Mutating a nanobody against a phage ClpS core domain protein

The target was the adaptor protein ClpS core domain-containing protein from an uncultured Caudovirales phage: MPEIETIVEKETETVQNIKEPEKYQVIFVNDNFTPMEFVVEALMAIFHHTKAAAEKIMIDIHEKGKGTAGVFFYEIAEQKALETTHLARSKGHPLNVEIETV

The starting nanobody, numbered sequentially along its chain, was: QVQLVESGGGLVQAGGSLRLSCAASGSLSRIFSMGWYRQAPGKERELVAAILLNGETDYADSVKGRFTISRDNAKNTVYLQMNSLKPEDTAVYYCNFVTILRGPRRFSLKDYWGKGTPVTVSS

Modelled complex:
Amino acid sequence: MPEIETIVEKETETVQNIKEPEKYQVIFVNDNFTPMEFVVEALMAIFHHTKAAAEKIMIDIHEKGKGTAGVFFYEIAEQKALETTHLARSKGHPLNVEIETV
Amino acid sequence: QVQLVESGGGLVQAGGSLRLSCAASGSLSRIFSMGWYRQAPGKERELVAAILLNGETDYADSVKGRFTISRDNAKNTVYLQMNSLKPEDTAVYYCNFVTILRGPRRFSLKDYWGKGTPVTVSS
């Protein structure tokens, strides 16, 4: 009964796509003014990376122009993007933060 | 085009009070935070107070207990009540709004800054 298997496969695929909430990456955008030390601090304090991991992400941001600070459900990604932007501005840094679907 | 308009600055004697207001003109996306920064002559701009989307506040240590930030979300307006003013509070005060700009795949945080309102606290 090939039609039954086709229907089940399609419904399973549809149900999986509908039921899984989308995740979002929080992206730091490189600029010429934000200190690399601040980027490491933010990655550790807000995103809870180890110093070694934060330094690798910071290097990627510097070399590639952008880097992913973390991946979260939307509400958490939004909160962390705001926290990062607020911290940056409170220290006089122009760091831009973006949120993108994975 | 969005503009932030500060008001309420001026000259006041030490120990006095002022209330700053800042309102956004134009349409803004969802506002993530509203805040006040200040810049004294010869110094860098510093945070005074901010109120975040979740209602959490952040104050500079130098103003805690004396200044109170509040907002009216219906009017896109932020206020700074400044009490027990000191000569050290003399600065130009700038308001700052952080919003999100929504694109099809990407959301960007965008700041807006006011032109500043001068505050002078005389001894």
């Amino acid at each position: 009964m090939p039609e039954i298997e086709t229907i089940v496969e399609k419904e399973t695929e549809t149900v999986q796509n509908i039921k899984e909430p989308e995740k979002y990456q929080v992206i730091f955008v490189n600029d010429n003014f934000t200190p690399m030390e601040f980027v490491v601090e933010a990655l550790m304090a807000i995103f809870h990376h180890t110093k070694a991991a934060a330094e690798k992400i910071m290097i990627d941001i510097h070399e590639k122009g952008k880097g992913t600070a973390g991946v979260f459900f939307y509400e958490i990604a939004e909160q962390k993007a705001l926290e990062t932007t607020h911290l940056a501005r409170s220290k006089g840094h122009p760091l831009n933060v973006e949120i993108e679907t994975v | 085009q969005v503009q932030l308009v500060e008001s309420g600055g001026g000259l006041v004697q030490a120990g006095g009070s002022l209330r700053l207001s800042c309102a956004a003109s134009g349409s803004l996306s969802r506002i993530f935070s509203m805040g006040w920064y200040r810049q004294a002559p010869g110094k860098e701009r510093e945070l005074v107070a901010a109120i975040l989307l979740n209602g959490e506040t952040d104050y500079a240590d130098s103003v805690k207990g004396r200044f109170t930030i509040s907002r009216d979300n219906a009017k896109n307006t932020v206020y700074l009540q400044m009490n027990s003013l000191k000569p050290e509070d003399t600065a130009v005060y700038y308001c700052n709004f952080v919003t999100i700009l929504r694109g099809p795949r990407r959301f960007s945080l965008k700041d807006y800054w006011g032109k500043g309102t001068p505050v002078t606290v005389s001894s």

Nothing was measured in the lab, so every structure and every effect described here is a computed prediction.

1. T99V, in the nanobody's CDR3, was predicted to weaken binding relative to the starting design. Neither side chain made steady contact with the target, yet the binder's R106 stopped packing against target E98, and its L109 lost a backbone hydrogen bond to target V97. Valine has nearly the shape of threonine but lacks the hydroxyl, which may have helped hold the loop in position.

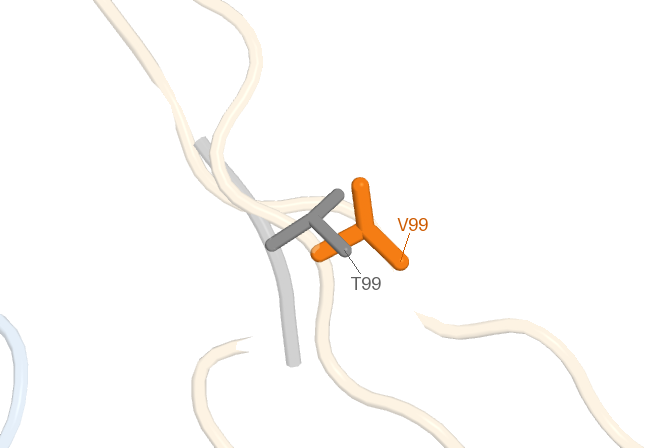
T99V, with no target residue near enough to draw; in all close-ups the old side chain is gray, the new one orange and target residues blue. In every panel, a dashed line is a polar contact in that particular model; the text goes by what most predictions agree on, which may be fewer bonds.

2. R105G, also in CDR3, had a negative predicted effect. The arginine had only grazed target I99, E100 and T101, and the glycine formed a backbone hydrogen bond to T101. The binder's L109 picked up target L82, while R106 lost its packing on target E98. Added flexibility may have unsettled the neighboring arginine, and the starting design remained the current lead.

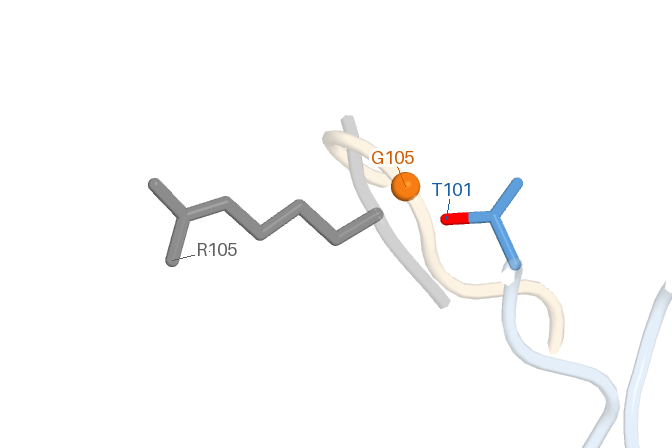
R105G beside target T101.

3. The calculation strongly disfavored S33K in CDR1. The serine had made only marginal contact with target L82. The lysine reached target H86, on a helix, packing against it and forming a hydrogen bond, while the binder's L52 lost its own contact with that histidine. A long, charged side chain probably crowded this spot, at a cost the new bond could not repay.

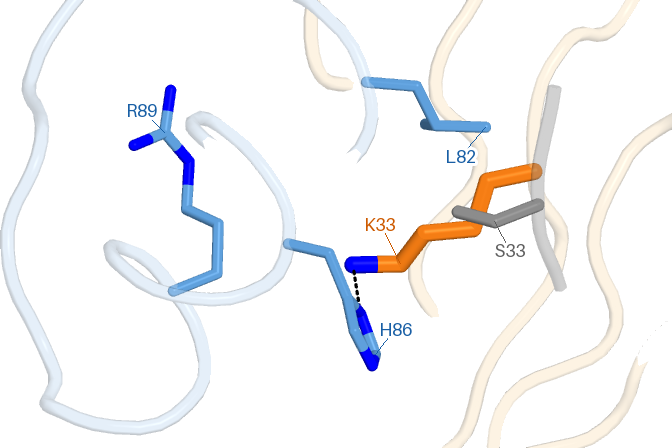
S33K with target L82, H86 and R89.

4. R106Y and L109W, made together in CDR3, were predicted to weaken binding greatly. R106 had formed salt bridges with target E98 and E100, despite the like charge of target K66 nearby. L109 had packed against target A81 and T85 and hydrogen-bonded through its backbone to V97. The variant could not be placed reliably on the target. Lost charge pairing and an oversized tryptophan were both plausible causes, but the trial could not separate them.

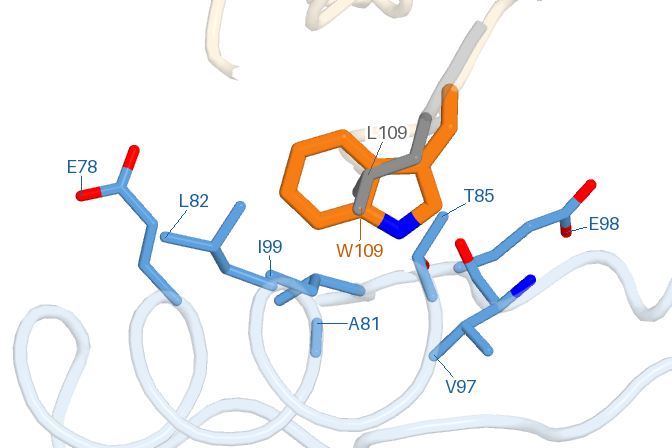
L109W among target residues including A81, L82, T85 and V97.

5. Pairing R30Q in CDR1 with R106Y had a large negative predicted effect. The binder's R30 had formed a salt bridge with target E78, so both mutations removed a positive charge facing glutamate. Again no trustworthy binding mode emerged. R106Y was common to this trial and the previous one, which made it a suspect, although it was never tested alone.

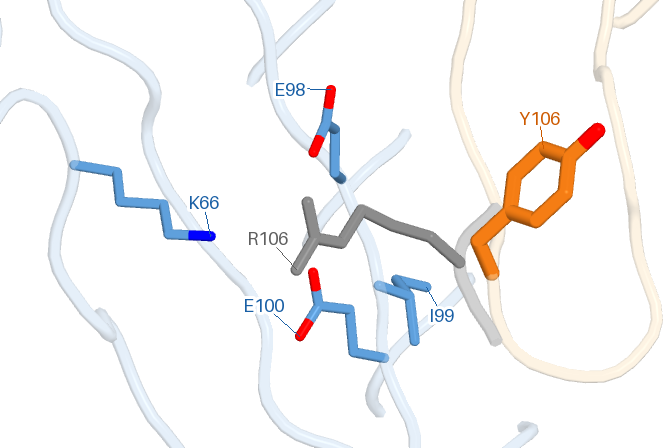
R106Y with target K66, E98, I99 and E100.

6. D58L in CDR2 was heavily disfavored by the calculation. The aspartate had rested against target H86 and hydrogen-bonded to it, a bond that a leucine side chain cannot make. The variant's position on the target was too uncertain for new contacts to be read. The starting design may have depended on this polar contact, at least with the rest of its interface as it then stood.

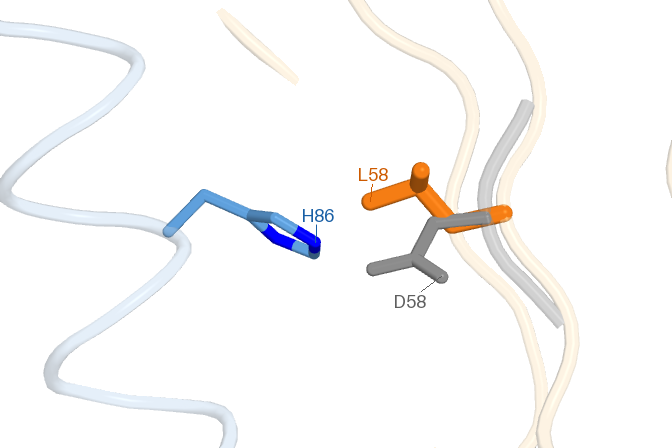
D58L near target H86, with the variant laid onto the earlier design's pose.

7. F32L in CDR1 was predicted to strengthen binding, and it became the current lead. Leucine packed against the same target residues as phenylalanine, E78 and L82. Nearby, the binder's S33 gained packing on L82, and both S33 and framework Y37 formed hydrogen bonds to target H86. Framework L47 lost contact with target H86 and S90, and L52 with H86. The smaller hydrophobic side chain probably let the nanobody settle more comfortably against the helix.

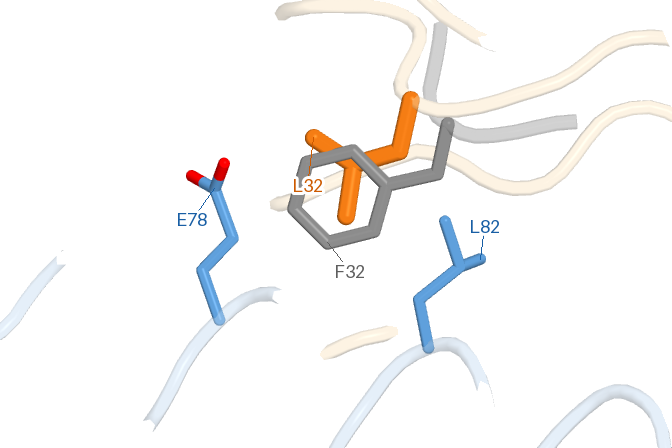
F32L with target E78 and L82.

8. For I100D in CDR3, the predicted effect was strongly negative. The isoleucine had lain at the edge of contact with target Y74, E78 and I99. Aspartate gained a hydrogen bond to Y74 but brought its negative charge close to E78, and repulsion was the likely cost. Around target H86, the binder's L47 and D58 took over from S33 and Y37.

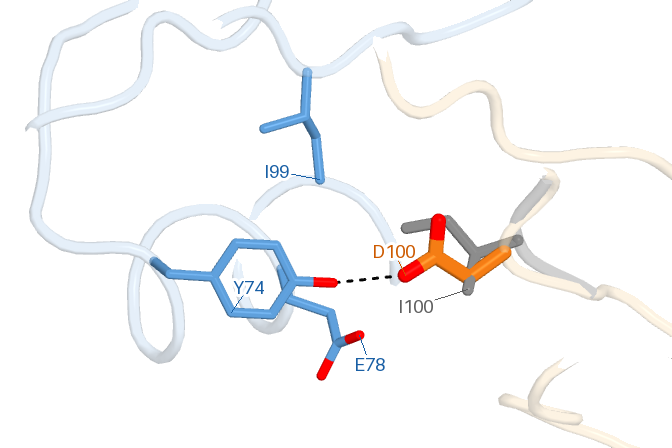
I100D with target Y74, E78 and I99.

9. The CDR3 pair G103S and S108V was favored by the calculation and joined F32L in the current lead. Position 103 had no steady target contact before or after. S108 had only brushed target V97 and E98, whereas valine packed against E98. Its branched side chain suits an extended backbone lying beside a target strand, though neither mutation was isolated here. The binder's L47 and D58 again replaced S33 and Y37 at target H86, a switch that had now accompanied both a gain and a loss.

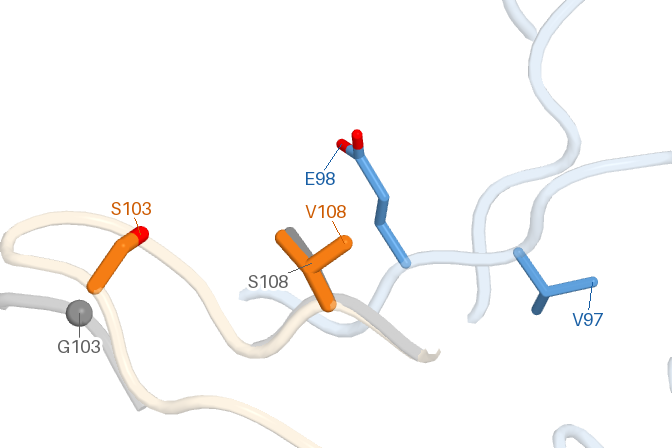
S108V and G103S, with target V97 and E98.

10. E56R in CDR2 left predicted binding essentially unchanged and was not carried forward. The glutamate had no lasting contact with the target, and the arginine came only just within reach of target E83. The charges were complementary, but the position was probably too peripheral for that to matter.

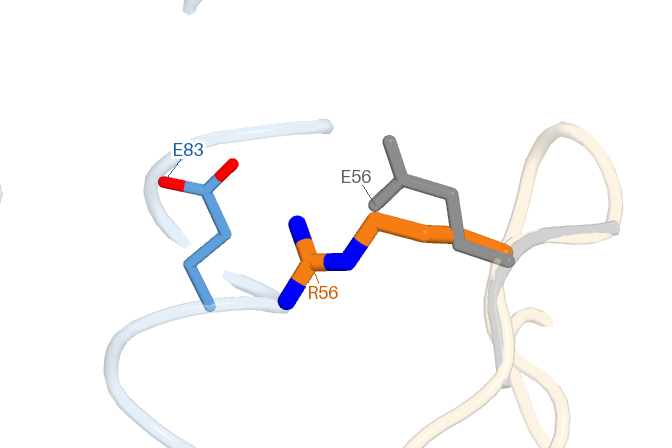
E56R near target E83.

11. D58L combined with R106H had a neutral predicted effect, so the current lead stayed. Leucine gave up the aspartate's contacts with target H86, which hydrogen-bonded to the binder's S33 and Y37 instead, while L47 lost its packing. Histidine kept the packing on target E98 and E100, replaced the E98 salt bridge with a hydrogen bond, and ended the like-charge approach to target K66. The contrast with trial 6 could have come from R106H or from the mutations adopted since; either way, D58 was not indispensable in every setting.

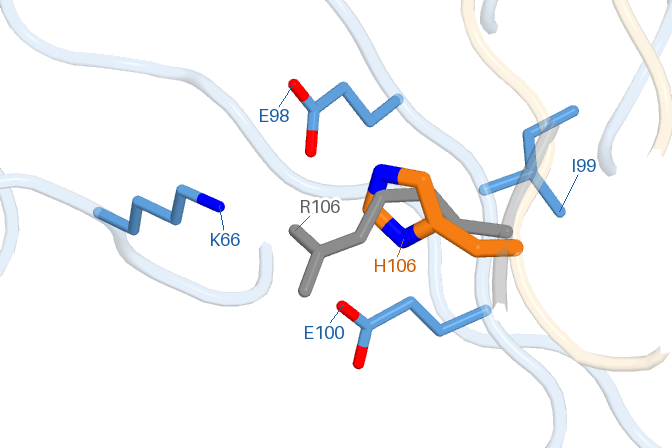
R106H with target K66, E98, I99 and E100.

12. D111A in CDR3 was predicted to weaken binding sharply. The aspartate had packed against target R89 and formed a salt bridge with it, whereas alanine scarcely reached it. The binder's V108 also lost its packing on target E98, and L109 its backbone bond to target V97. The charge pair seemed to anchor this end of the loop, keeping the preceding residues against the target strand.

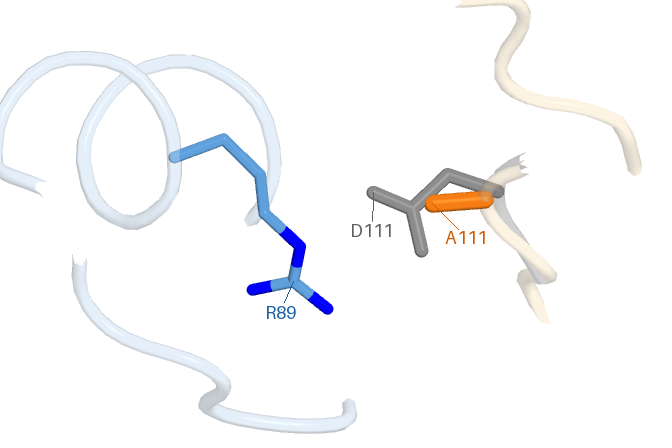
D111A beside target R89.

13. Restoring the original CDR1 residue with L32F had a large negative predicted effect. Phenylalanine still packed against target E78 and L82, but the binder's V98 lost its contact with L82. This agreed with trial 7 and suggested that the larger ring kept other parts of the nanobody from closing onto the helix.

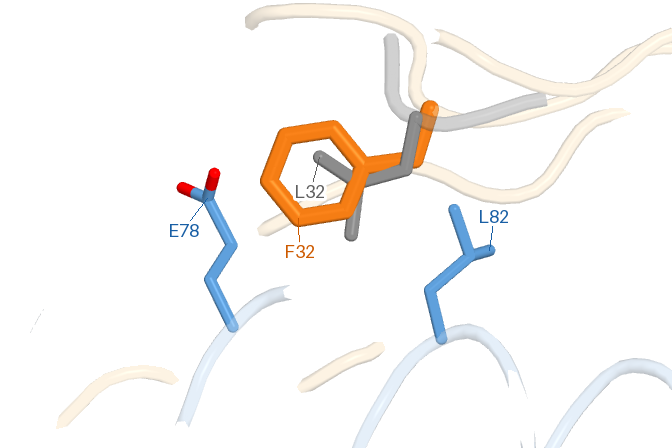
L32F with target E78 and L82.

14. S33A in CDR1 and D58E in CDR2 were together neither favored nor disfavored, and were not kept. Alanine, like serine, lay only loosely against target L82. Glutamate preserved the hydrogen bond to target H86 but not the packing. Unless opposing effects canceled, position 33 tolerated another small residue and position 58 a longer acid.

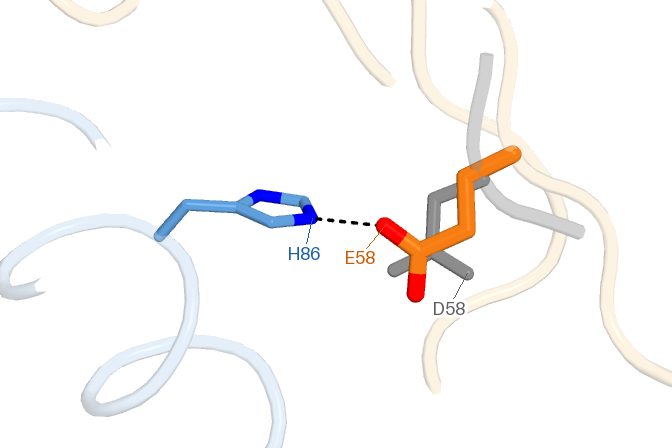
D58E beside target H86.

15. N54G in CDR2 made no appreciable difference to predicted binding, and the current lead was retained. Neither residue contacted the target consistently, so there was apparently little to gain or lose by removing the side chain.

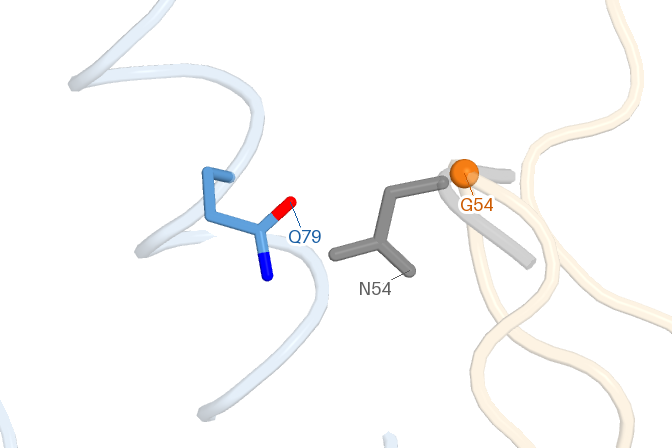
N54G with target Q79.

16. The calculation disfavored V108T in CDR3. Valine had packed against target E98, while threonine only skimmed V97 and E98. Elsewhere, the binder's S33 engaged target L82 and H86, W113 gained packing on target R89, and L47 and D58 let go of H86. Since threonine is also branched, the valine's nonpolar surface appeared to matter beyond its shape, which supported a role for S108V in trial 9.

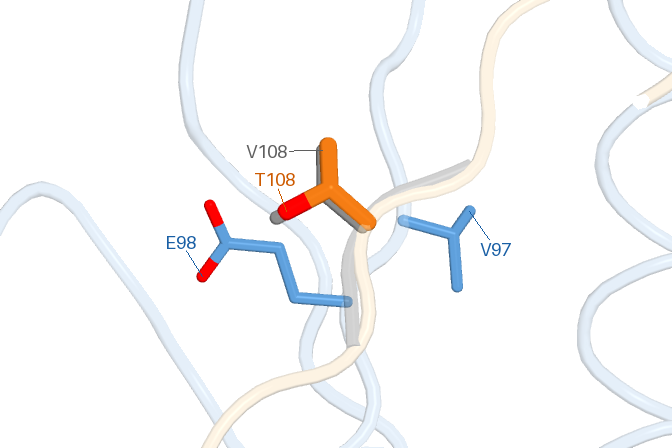
V108T with target V97 and E98.

17. F107G in CDR3 had a positive predicted effect and was added to the current lead. The phenylalanine had packed against target Y74 and I99; glycine lost that packing but kept the backbone hydrogen bond to I99. Other binder residues took up contacts: I100 packed on target I99, R102 packed on target Y74, and R105 hydrogen-bonded to target T101. R106 also no longer sat close to target K66. Removing the ring probably gave the loop the room and flexibility to fit better as a whole.

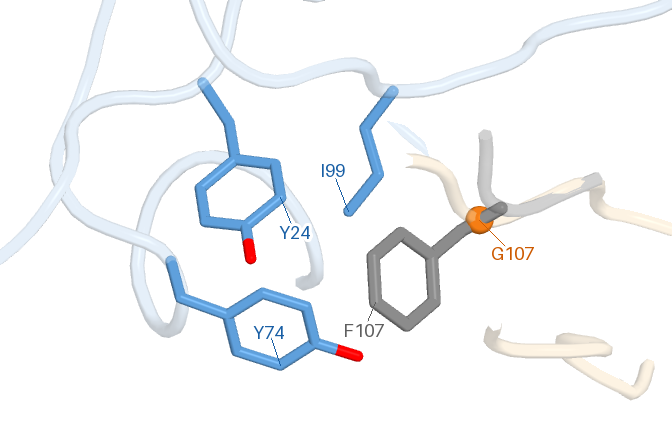
F107G with target Y24, Y74 and I99.

18. D111L was predicted to weaken binding and was not adopted. Leucine packed against target T85 and R89, and the binder's L109 gained packing on T85, but the salt bridge was gone and V98 lost its own contact with T85. As with alanine, the binder's V108 lost its packing on target E98 and L109 its backbone bond to target V97. Hydrophobic contact apparently could not replace the charge pair.

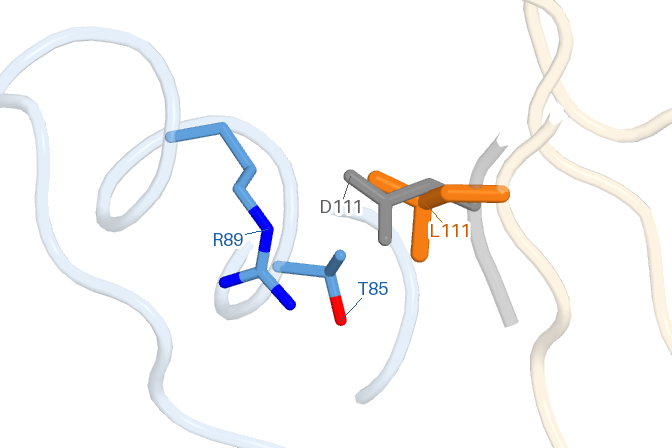
D111L with target T85 and R89.

The best design overall came from trial 17 and carried F32L, G103S, F107G and S108V. It had a confidently modeled interface and was predicted to bind far more strongly than the starting nanobody.

Its sequence was: QVQLVESGGGLVQAGGSLRLSCAASGSLSRILSMGWYRQAPGKERELVAAILLNGETDYADSVKGRFTISRDNAKNTVYLQMNSLKPEDTAVYYCNFVTILRSPRRGVLKDYWGKGTPVTVSS

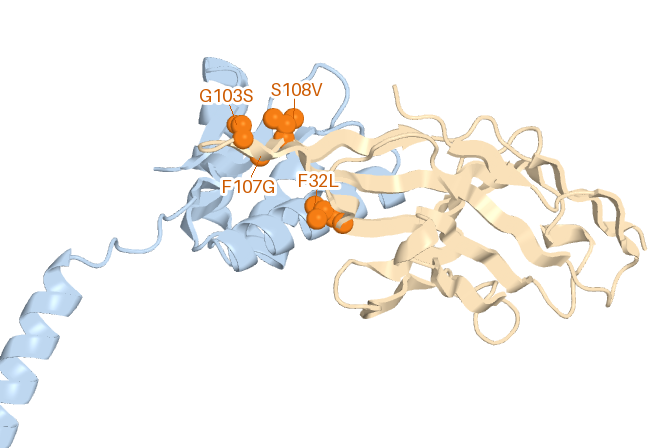
The whole final complex, with the target pale blue, the binder pale orange and the side chains that differ from the start as orange spheres.

Taken together, the predictions favored a binder that covered the target's helical face from E78 to S90 and laid CDR3 along the strand from V97 to T101. Along that strand, the binder's L109, G107 and R105 made backbone hydrogen bonds to target V97, I99 and T101, and every variant reported to lose the V97 bond was disfavored. The preferred side chains were glycine over phenylalanine at binder position 107, nonpolar valine at 108, and arginine over glycine at 105. Position 106 suited a residue able to bond to target E98, namely arginine or, in one combination, histidine.

On the helix, the calculation favored moderately sized hydrophobic residues around target L82, especially leucine at binder position 32, with L52 and V98 alongside and a small residue at 33. The best-supported charge preference was aspartate at binder position 111, facing target R89. The binder's R30 paired with target E78 but was never changed alone, and target H86 accepted hydrogen bonds from either D58 or S33 and Y37.

The changes to avoid, by these predictions, were an aromatic ring at binder position 32, lysine at 33, an acid at 100 near target E78, and loss of the acid at 111 or the hydroxyl at 99. Tyrosine at 106 was suspect, and leucine at 58 depended on its setting. A new hydrogen bond did not by itself earn a better prediction; what seemed to count was whether the surrounding residues could still sit closely against the target.